Editing a nanobody against the Fe-S cluster assembly protein HesB

The target was the Fe-S cluster assembly protein HesB from Bacilli: MNITNEAIDFMKDALVEEEIKSVRICTEAGCCGPTLGLIVAAPEATDDVKDFNGLTFAVANDAEAMAENVTLDVESTEDGVSLVLRGLQQTC

The starting nanobody, numbered sequentially along its chain, was: EVQLVESGGGLVQPGGSLRLSCAASGGKIGTIDIGWFRQAPGKEREFVAAIKPRAGLKAYADSVKGRFTISADNSKNTAYLQMNSLKPEDTAVYYCAKLRGRRPEDWGQGTLVTVSS

Predicted starting complex, target first:
Amino acid sequence: MNITNEAIDFMKDALVEEEIKSVRICTEAGCCGPTLGLIVAAPEATDDVKDFNGLTFAVANDAEAMAENVTLDVESTEDGVSLVLRGLQQTC
Amino acid sequence: EVQLVESGGGLVQPGGSLRLSCAASGGKIGTIDIGWFRQAPGKEREFVAAIKPRAGLKAYADSVKGRFTISADNSKNTAYLQMNSLKPEDTAVYYCAKLRGRRPEDWGQGTLVTVSS
């Protein structure tokens, strides 16, 4: 899984007021089957943990395959900047 | 200013499921952070779940992780709390609120969820 510098900074800014300074990516139910979700939570024992200069990012074991070729990036929208998952296959 | 109204509460059996809705008006739901809170009889109001729609970041209380899922649907201007595997200890009045930093603002009337056999 790839994470752009812009996405790292965006997540760090979003977590400024949070006590937990880590993000887990894990599977969650989607309308067309499993998808990826980002939650503010401490890493679990089986997670693949990476540190990005004050941001701890954990990939849940069951999400590794789905996340392998996914890039976490930012995208400008009419309402401002948002996080996006590029390369995630969603068939709905 | 965005206003939020809760709905979807009811009586369910232990192990059942229920989906709460938090409908927004006066603005777009995607421009605010939203939290769900609950208050059981004789207890203080406690945090349940939050979503930061721009970041796609979610947070859950430990007592509900794996059972509850928060989401937002911009096309319906509504946030949802999907509650699965409900337990009697989940019985409470549930409130959604706009979050400013760590602080909930502008509580609604709440929606009652009762989990009883």
């Amino acid at each position: 899984m790839n994470i752009t510098n812009e996405a790292i900074d965006f997540m760090k800014d979003a977590l400024v007021e949070e006590e937990i300074k880590s993000v887990r990516i894990c599977t969650e139910a989607g309308c067309c089957g499993p998808t990826l979700g980002l939650i503010v939570a401490a890493p679990e024992a089986t997670d693949d943990v990476k540190d990005f200069n004050g941001l701890t990012f954990a990939v849940a074991n069951d999400a590794e395959a789905m996340a392998e070729n996914v890039t976490l990036d930012v995208e400008s929208t009419e309402d401002g900047v948002s996080l996006v998952l590029r390369g995630l296959q969603q068939t709905c | 200013e965005v206003q939020l109204v809760e709905s979807g509460g009811g009586l369910v059996q232990p192990g059942g499921s229920l989906r709460l809705s938090c409908a927004a008006s006066g603005g777009k739901i995607g421009t605010i952070d939203i939290g769900w809170f609950r208050q059981a009889p004789g207890k203080e109001r406690e945090f349940v779940a939050a979503i930061k729609p721009r970041a796609g970041l979610k947070a859950y209380a430990d007592s509900v992780k794996g059972r509850f899922t928060i989401s937002a649907d911009n096309s319906k201007n509504t946030a949802y709390l999907q509650m699965n595997s409900l337990k009697p200890e989940d019985t409470a009045v549930y409130y959604c609120a706009k979050l400013r930093g760590r602080r909930p603002e502008d509580w609604g009337q709440g929606t009652l969820v009762t989990v009883s056999s």

All structures and effects below came from computational prediction, not measurement, and real binding may differ.

The first step changed Gly30 to Leu in the nanobody's CDR1, which was predicted to improve binding. Glycine had made no steady contact, whereas leucine rested against the target's loop residue Asp79. In CDR2, Lys52 also gained packing with the target's Ala14, and Arg54 with its Phe10 and Val81, so the benefit may have been partly indirect. This design became the template for further edits.

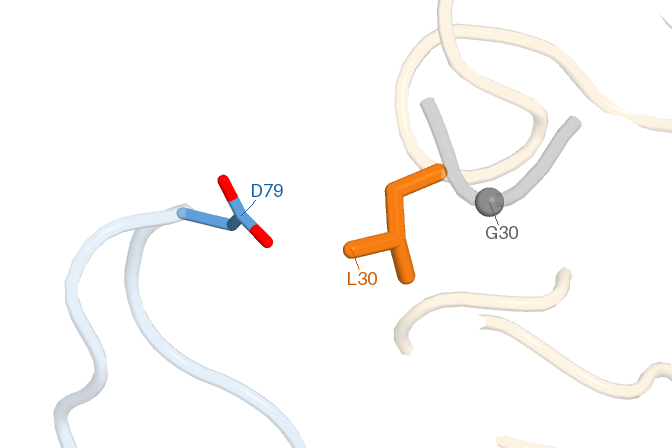
Gly30 to Leu beside the target's Asp79, with the old side chain gray, the new one orange and target residues blue. The close-ups each come from a single predicted structure, whose polar contacts are dashed; some don't hold up in repeat predictions, and the text doesn't count them.

Changing Leu57 to Trp and Lys58 to Asn, both in CDR2, was predicted to impair binding severely. Leu57 had nestled against the target's Leu15, Val23 and Leu38, while Lys58 had formed a salt bridge with its Glu28 and backbone hydrogen bonds with its Leu38 and Val40. The variant had no reliable placement, perhaps through crowding by tryptophan, loss of the charge, or both. The template was kept.

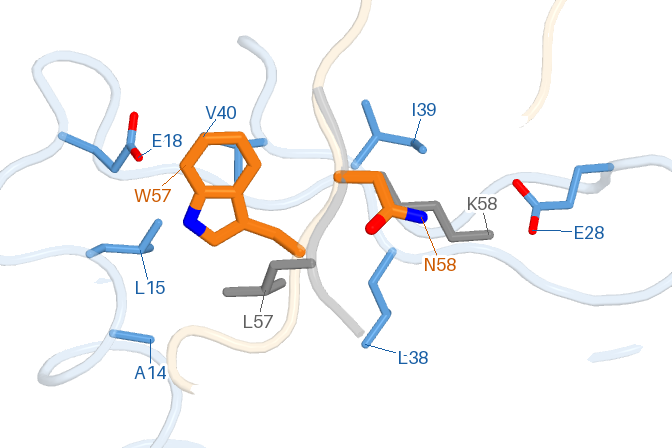
Leu57 to Trp and Lys58 to Asn, overlaid on the template's pose near the target's Leu15, Glu28, Leu38 and Val40.

For Ala55 to Gln with Lys58 to Trp, again in CDR2, the predicted effect was strongly negative. Ala55 had touched the target's Phe10, a nonpolar partner for a polar glutamine, and tryptophan could not replace lysine's salt bridge to the target's Glu28. With no dependable model of the complex, either explanation remained tentative, and both edits were dropped.

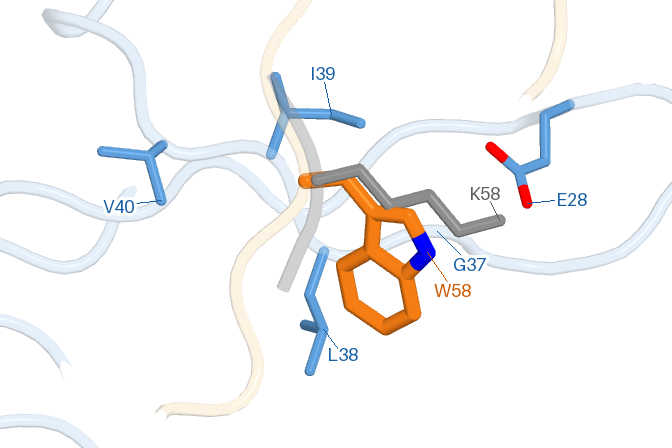
Lys58 to Trp, overlaid on the template's pose near the target's Glu28, Leu38, Ile39 and Val40.

The CDR2 edits Gly56 to Leu and Leu57 to Ile were together predicted to be harmless, but no help. Leu56 reached the target's Leu83, while Ile57 held its Leu15 and Leu38 but let go of Val23. The binder's Lys52 also lost its salt bridge to the target's Glu18. Gains and losses may have cancelled, and the template stood.

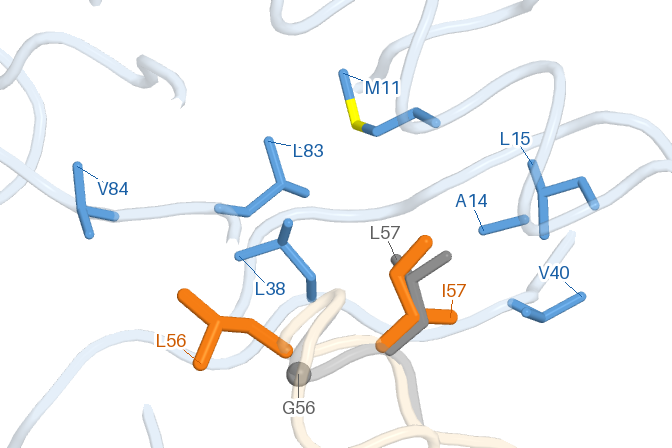
Gly56 to Leu and Leu57 to Ile among the target's Leu15, Leu38, Val40 and Leu83.

Next came Lys52 to Trp and Arg54 to Glu, a pair predicted to be very harmful. Lys52 had paired with the target's Glu18, and Arg54 had hydrogen bonded to the backbone of its Asp79 and Leu83. The nanobody now sat differently, with Trp52 on the target's Phe10 and Leu83 and Glu54 just grazing its Thr77. Trading two positive charges for a bulky ring and an acid probably suited this acidic surface poorly. Neither edit was retained.

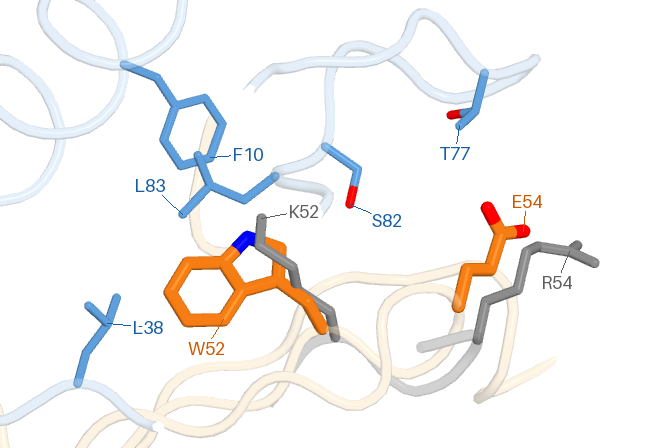
Lys52 to Trp and Arg54 to Glu near the target's Phe10, Thr77 and Leu83, with the old binder overlaid on the new pose.

Lys28 to Asn in CDR1, combined with Arg54 to Met, was predicted to impair binding. Asn28 only brushed the target's Asp79, where lysine had made a salt bridge. Met54 kept the backbone link to the target's Leu83 and lay along its Gly80, Val81 and Ser82, but its side chain could not donate a hydrogen bond to the Asp79 backbone. Either loss could have mattered, and the pair was set aside.

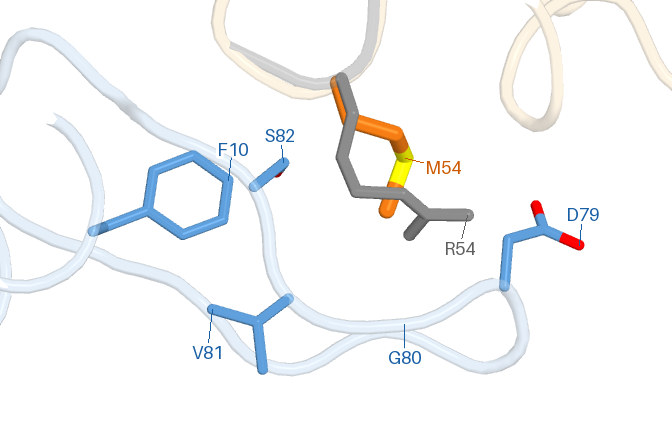
Arg54 to Met beside the target's Phe10, Asp79, Gly80, Val81 and Ser82.

When Arg54 to Ile was paired with Leu57 to Ile, the predicted effect was sharply negative, and no convincing complex emerged. Ile57 had been tolerated earlier, albeit beside Leu56, so suspicion fell mainly on position 54. Short, branched isoleucine has neither arginine's reach nor its hydrogen bond donors. The template was unchanged.

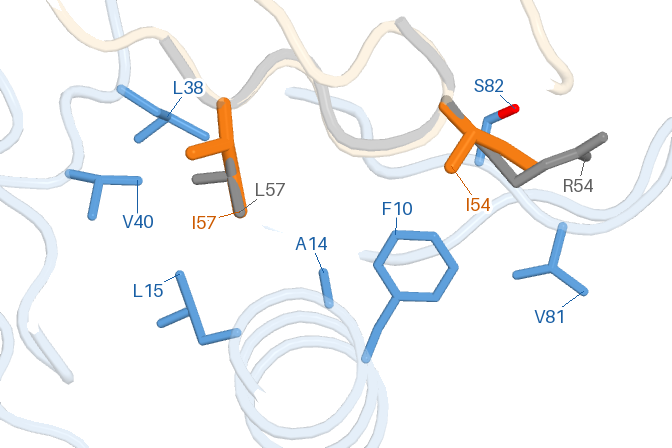
Arg54 to Ile and Leu57 to Ile, overlaid on the template's pose near the target's Phe10, Leu15, Leu38 and Val81.

Ala59 to Val in CDR2 and Gly101 to Arg in CDR3 were predicted to leave binding about the same. The larger side chains turned glancing contacts into packing, Val59 with the target's Val40 and Arg101 with its Glu17, though without a salt bridge. Meanwhile the binder's Lys52 and Lys58 lost packing with the target's Glu18 and Ile39, respectively, which may have offset the gain. The edits were not adopted.

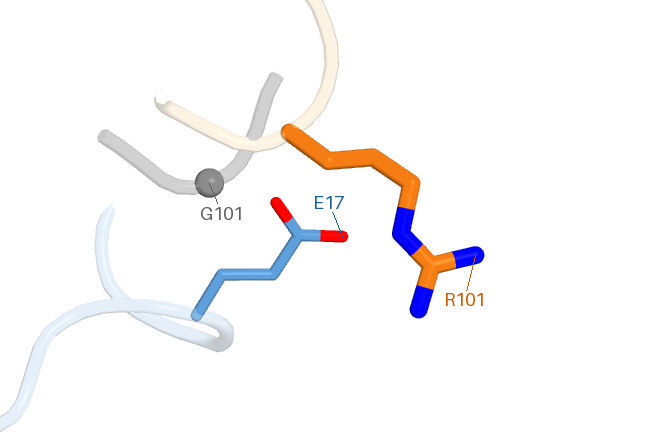
Gly101 to Arg beside the target's Glu17.

The single edit Lys28 to Arg had a neutral predicted effect. Although it preserved the positive charge, arginine did not maintain the salt bridge to the target's Asp79 or any other steady contact. The template kept its lysine.

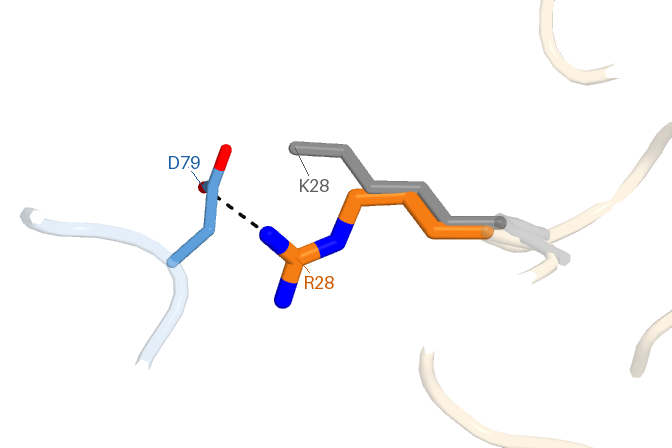
Lys28 to Arg near the target's Asp79.

Lys28 to Thr was predicted to make no appreciable difference and was not carried forward. The short, uncharged side chain gave up the contact with the target's Asp79, so the charge itself appeared dispensable.

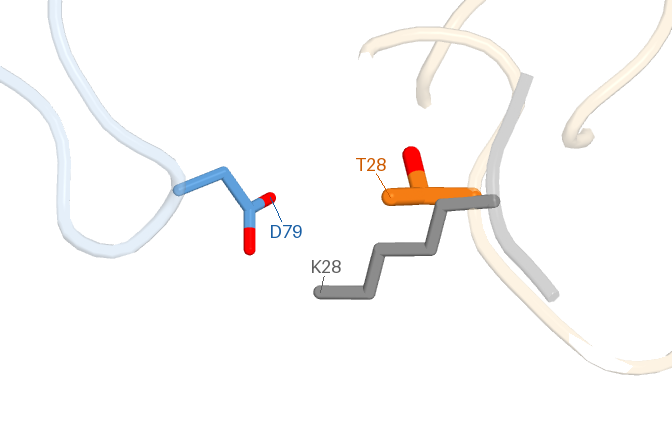
Lys28 to Thr near the target's Asp79.

With Lys28 to Ser, predicted binding was again essentially unchanged, and the template stayed. Serine also left the target's Asp79 without this partner. The salt bridge evidently contributed little, as is common for ion pairs exposed to water. This suggested that Met54 had caused the earlier decline, although Asn28 was never tried alone.

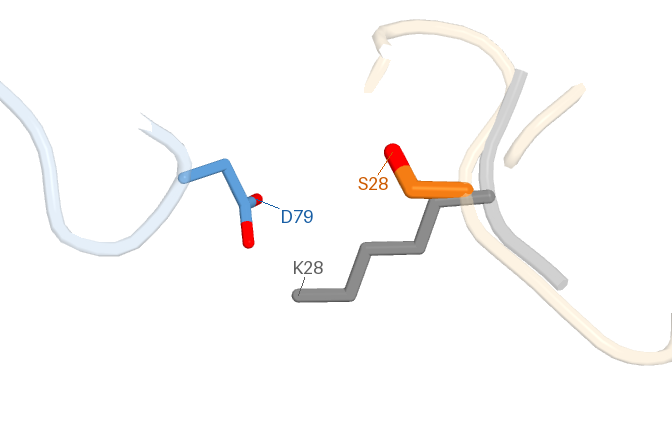
Lys28 to Ser near the target's Asp79.

Thr31 to Asn in CDR1 and Ala55 to Leu in CDR2 were jointly predicted to be helpful. Position 31 had no steady contact before or after. Leu55 extended alanine's contact with the target's Phe10 to Met11 and Ala14 in the same helix, and to Leu83 on a strand. Filling this hydrophobic space was the likelier source of the gain, though the edits were not separated. The binder's Lys52 lost its hold on the target's Glu18, and Leu57 its contact with the target's Leu15. Both edits entered the template.

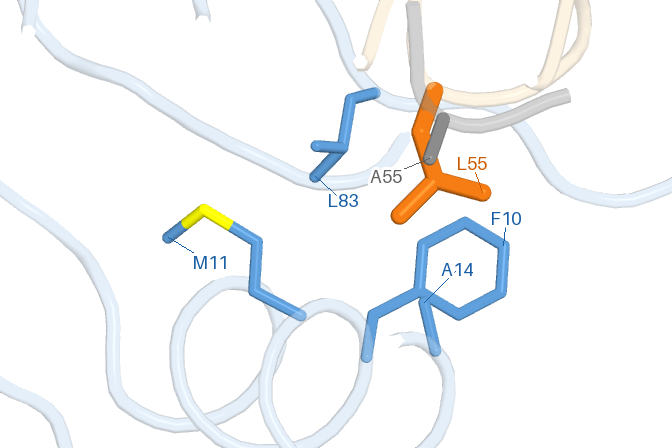
Ala55 to Leu among the target's Phe10, Met11, Ala14 and Leu83.

Changing Leu30 to Ala and Arg54 to Leu was predicted to impair binding greatly. Ala30 still met the target's Asp79, which Leu30 had by now only skimmed. Leu54 kept the backbone bond to the target's Leu83 but lost arginine's hydrogen bonds to the backbone of its Asp79 and Val81, along with packing on its Phe10. Every replacement of Arg54 had now accompanied a decline, pointing to a need for those polar bonds, though each had come with a second edit. The template was retained.

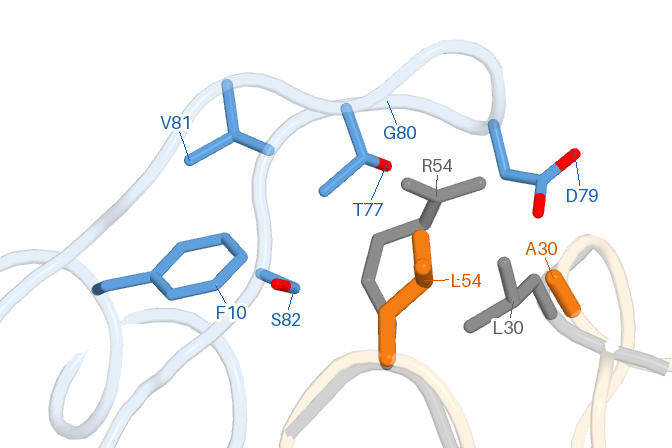
Leu30 to Ala and Arg54 to Leu near the target's Phe10, Asp79, Val81 and Ser82.

Leu55 to Asp with Ala59 to Leu had a strongly negative predicted effect. No trustworthy placement was found, but aspartate would have put a charge among the target's nonpolar Phe10, Met11, Ala14 and Leu83, where shedding water is costly. Leu59 might also have crowded the target's Val40, which alanine had lightly touched. Both edits were discarded.

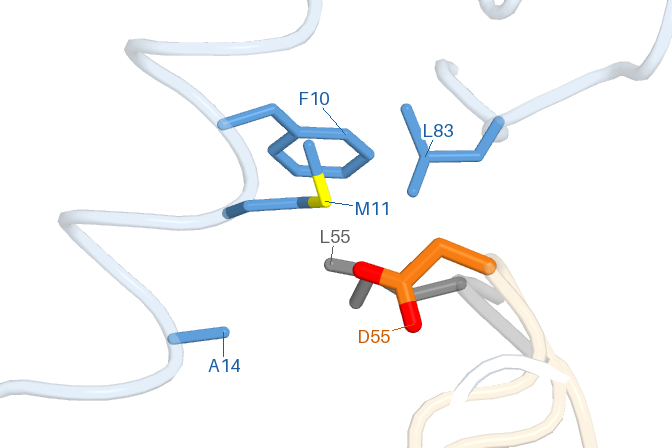
Leu55 to Asp, overlaid on the template's pose among the target's Phe10, Met11, Ala14 and Leu83.

Gly56 to Leu and Gly101 to Arg, now made together, were predicted to improve binding. Both glycines had scarcely touched the target. Leu56 packed against its Leu83 and Val84, and Arg101 formed a salt bridge with its Glu17. The binder's Lys52 regained its salt bridge to the target's Glu18 and shifted from Ala14 to Leu15, while Arg54 added a hydrogen bond to the target's Ser82. Each edit had earlier belonged to a neutral pair, so their value seemed to depend on context. The template took both.

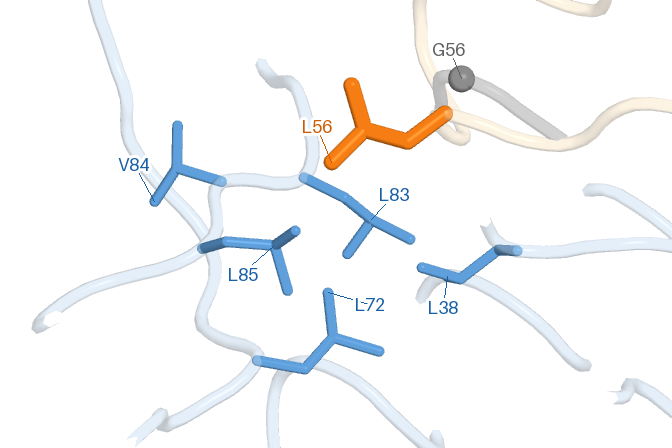
Gly56 to Leu beside the target's Leu38, Leu83, Val84 and Leu85.

Leu30 to Phe with Ala59 to Gly was predicted to be very harmful. Phe30 lost leucine's light contact with the target's Asp79 and Ser82, and Gly59 gave up the packing that alanine now made with its Val40. The binder's Lys52 and Arg54 also lost their newly gained contacts. A more flexible CDR2 or an ill-fitting ring may have unsettled the loops, and the template was kept.

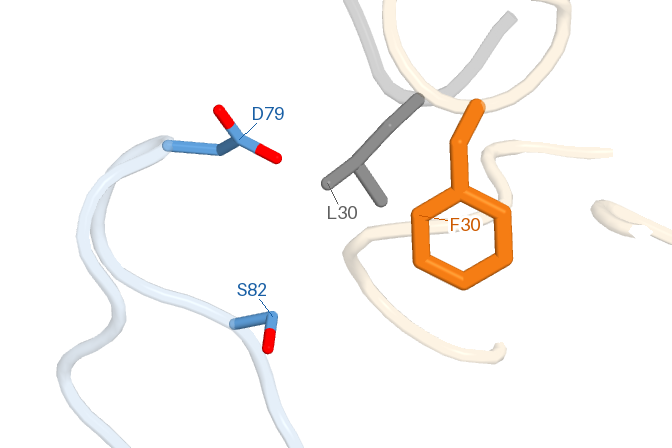
Leu30 to Phe near the target's Asp79 and Ser82.

The best design carried Leu30, Asn31, Leu55, Leu56 and Arg101. It had a confidently modelled interface and was predicted to bind far better than the starting nanobody: EVQLVESGGGLVQPGGSLRLSCAASGGKILNIDIGWFRQAPGKEREFVAAIKPRLLLKAYADSVKGRFTISADNSKNTAYLQMNSLKPEDTAVYYCAKLRRRRPEDWGQGTLVTVSS

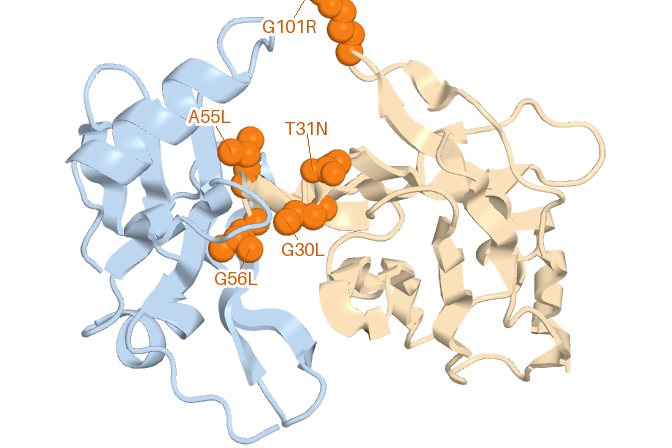
The final complex, with the target pale blue, the binder pale orange and side chains that differ from the start as orange spheres.

Overall, the predictions favored a hydrophobic centre in CDR2 flanked by positive charges. Leucines at binder positions 55, 56 and 57 covered the target's helix at Phe10, Met11, Ala14 and Leu15 and its strands at Val23, Leu38, Val40, Leu83 and Val84. On either side, the binder's Arg54 bonded to the target's Asp79, Val81, Ser82 and Leu83, and its Lys58 paired with the target's Glu28 while making backbone bonds to Leu38 and Val40. The binder's Ala59 and Tyr60 continued the packing along that strand, and its Lys52, Arg101 and Arg102 met the acidic loop at the target's Glu17 and Glu18. Leucine was favored over glycine at binder position 30, whereas position 28 tolerated varied polar side chains.

The changes to avoid, all inferred from paired edits, were replacing the binder's Lys52, Arg54 or Lys58, placing a polar or acidic residue at 55, and putting tryptophan at 57. The predictions also argued for caution with alanine or phenylalanine at 30 and with glycine or leucine at 59.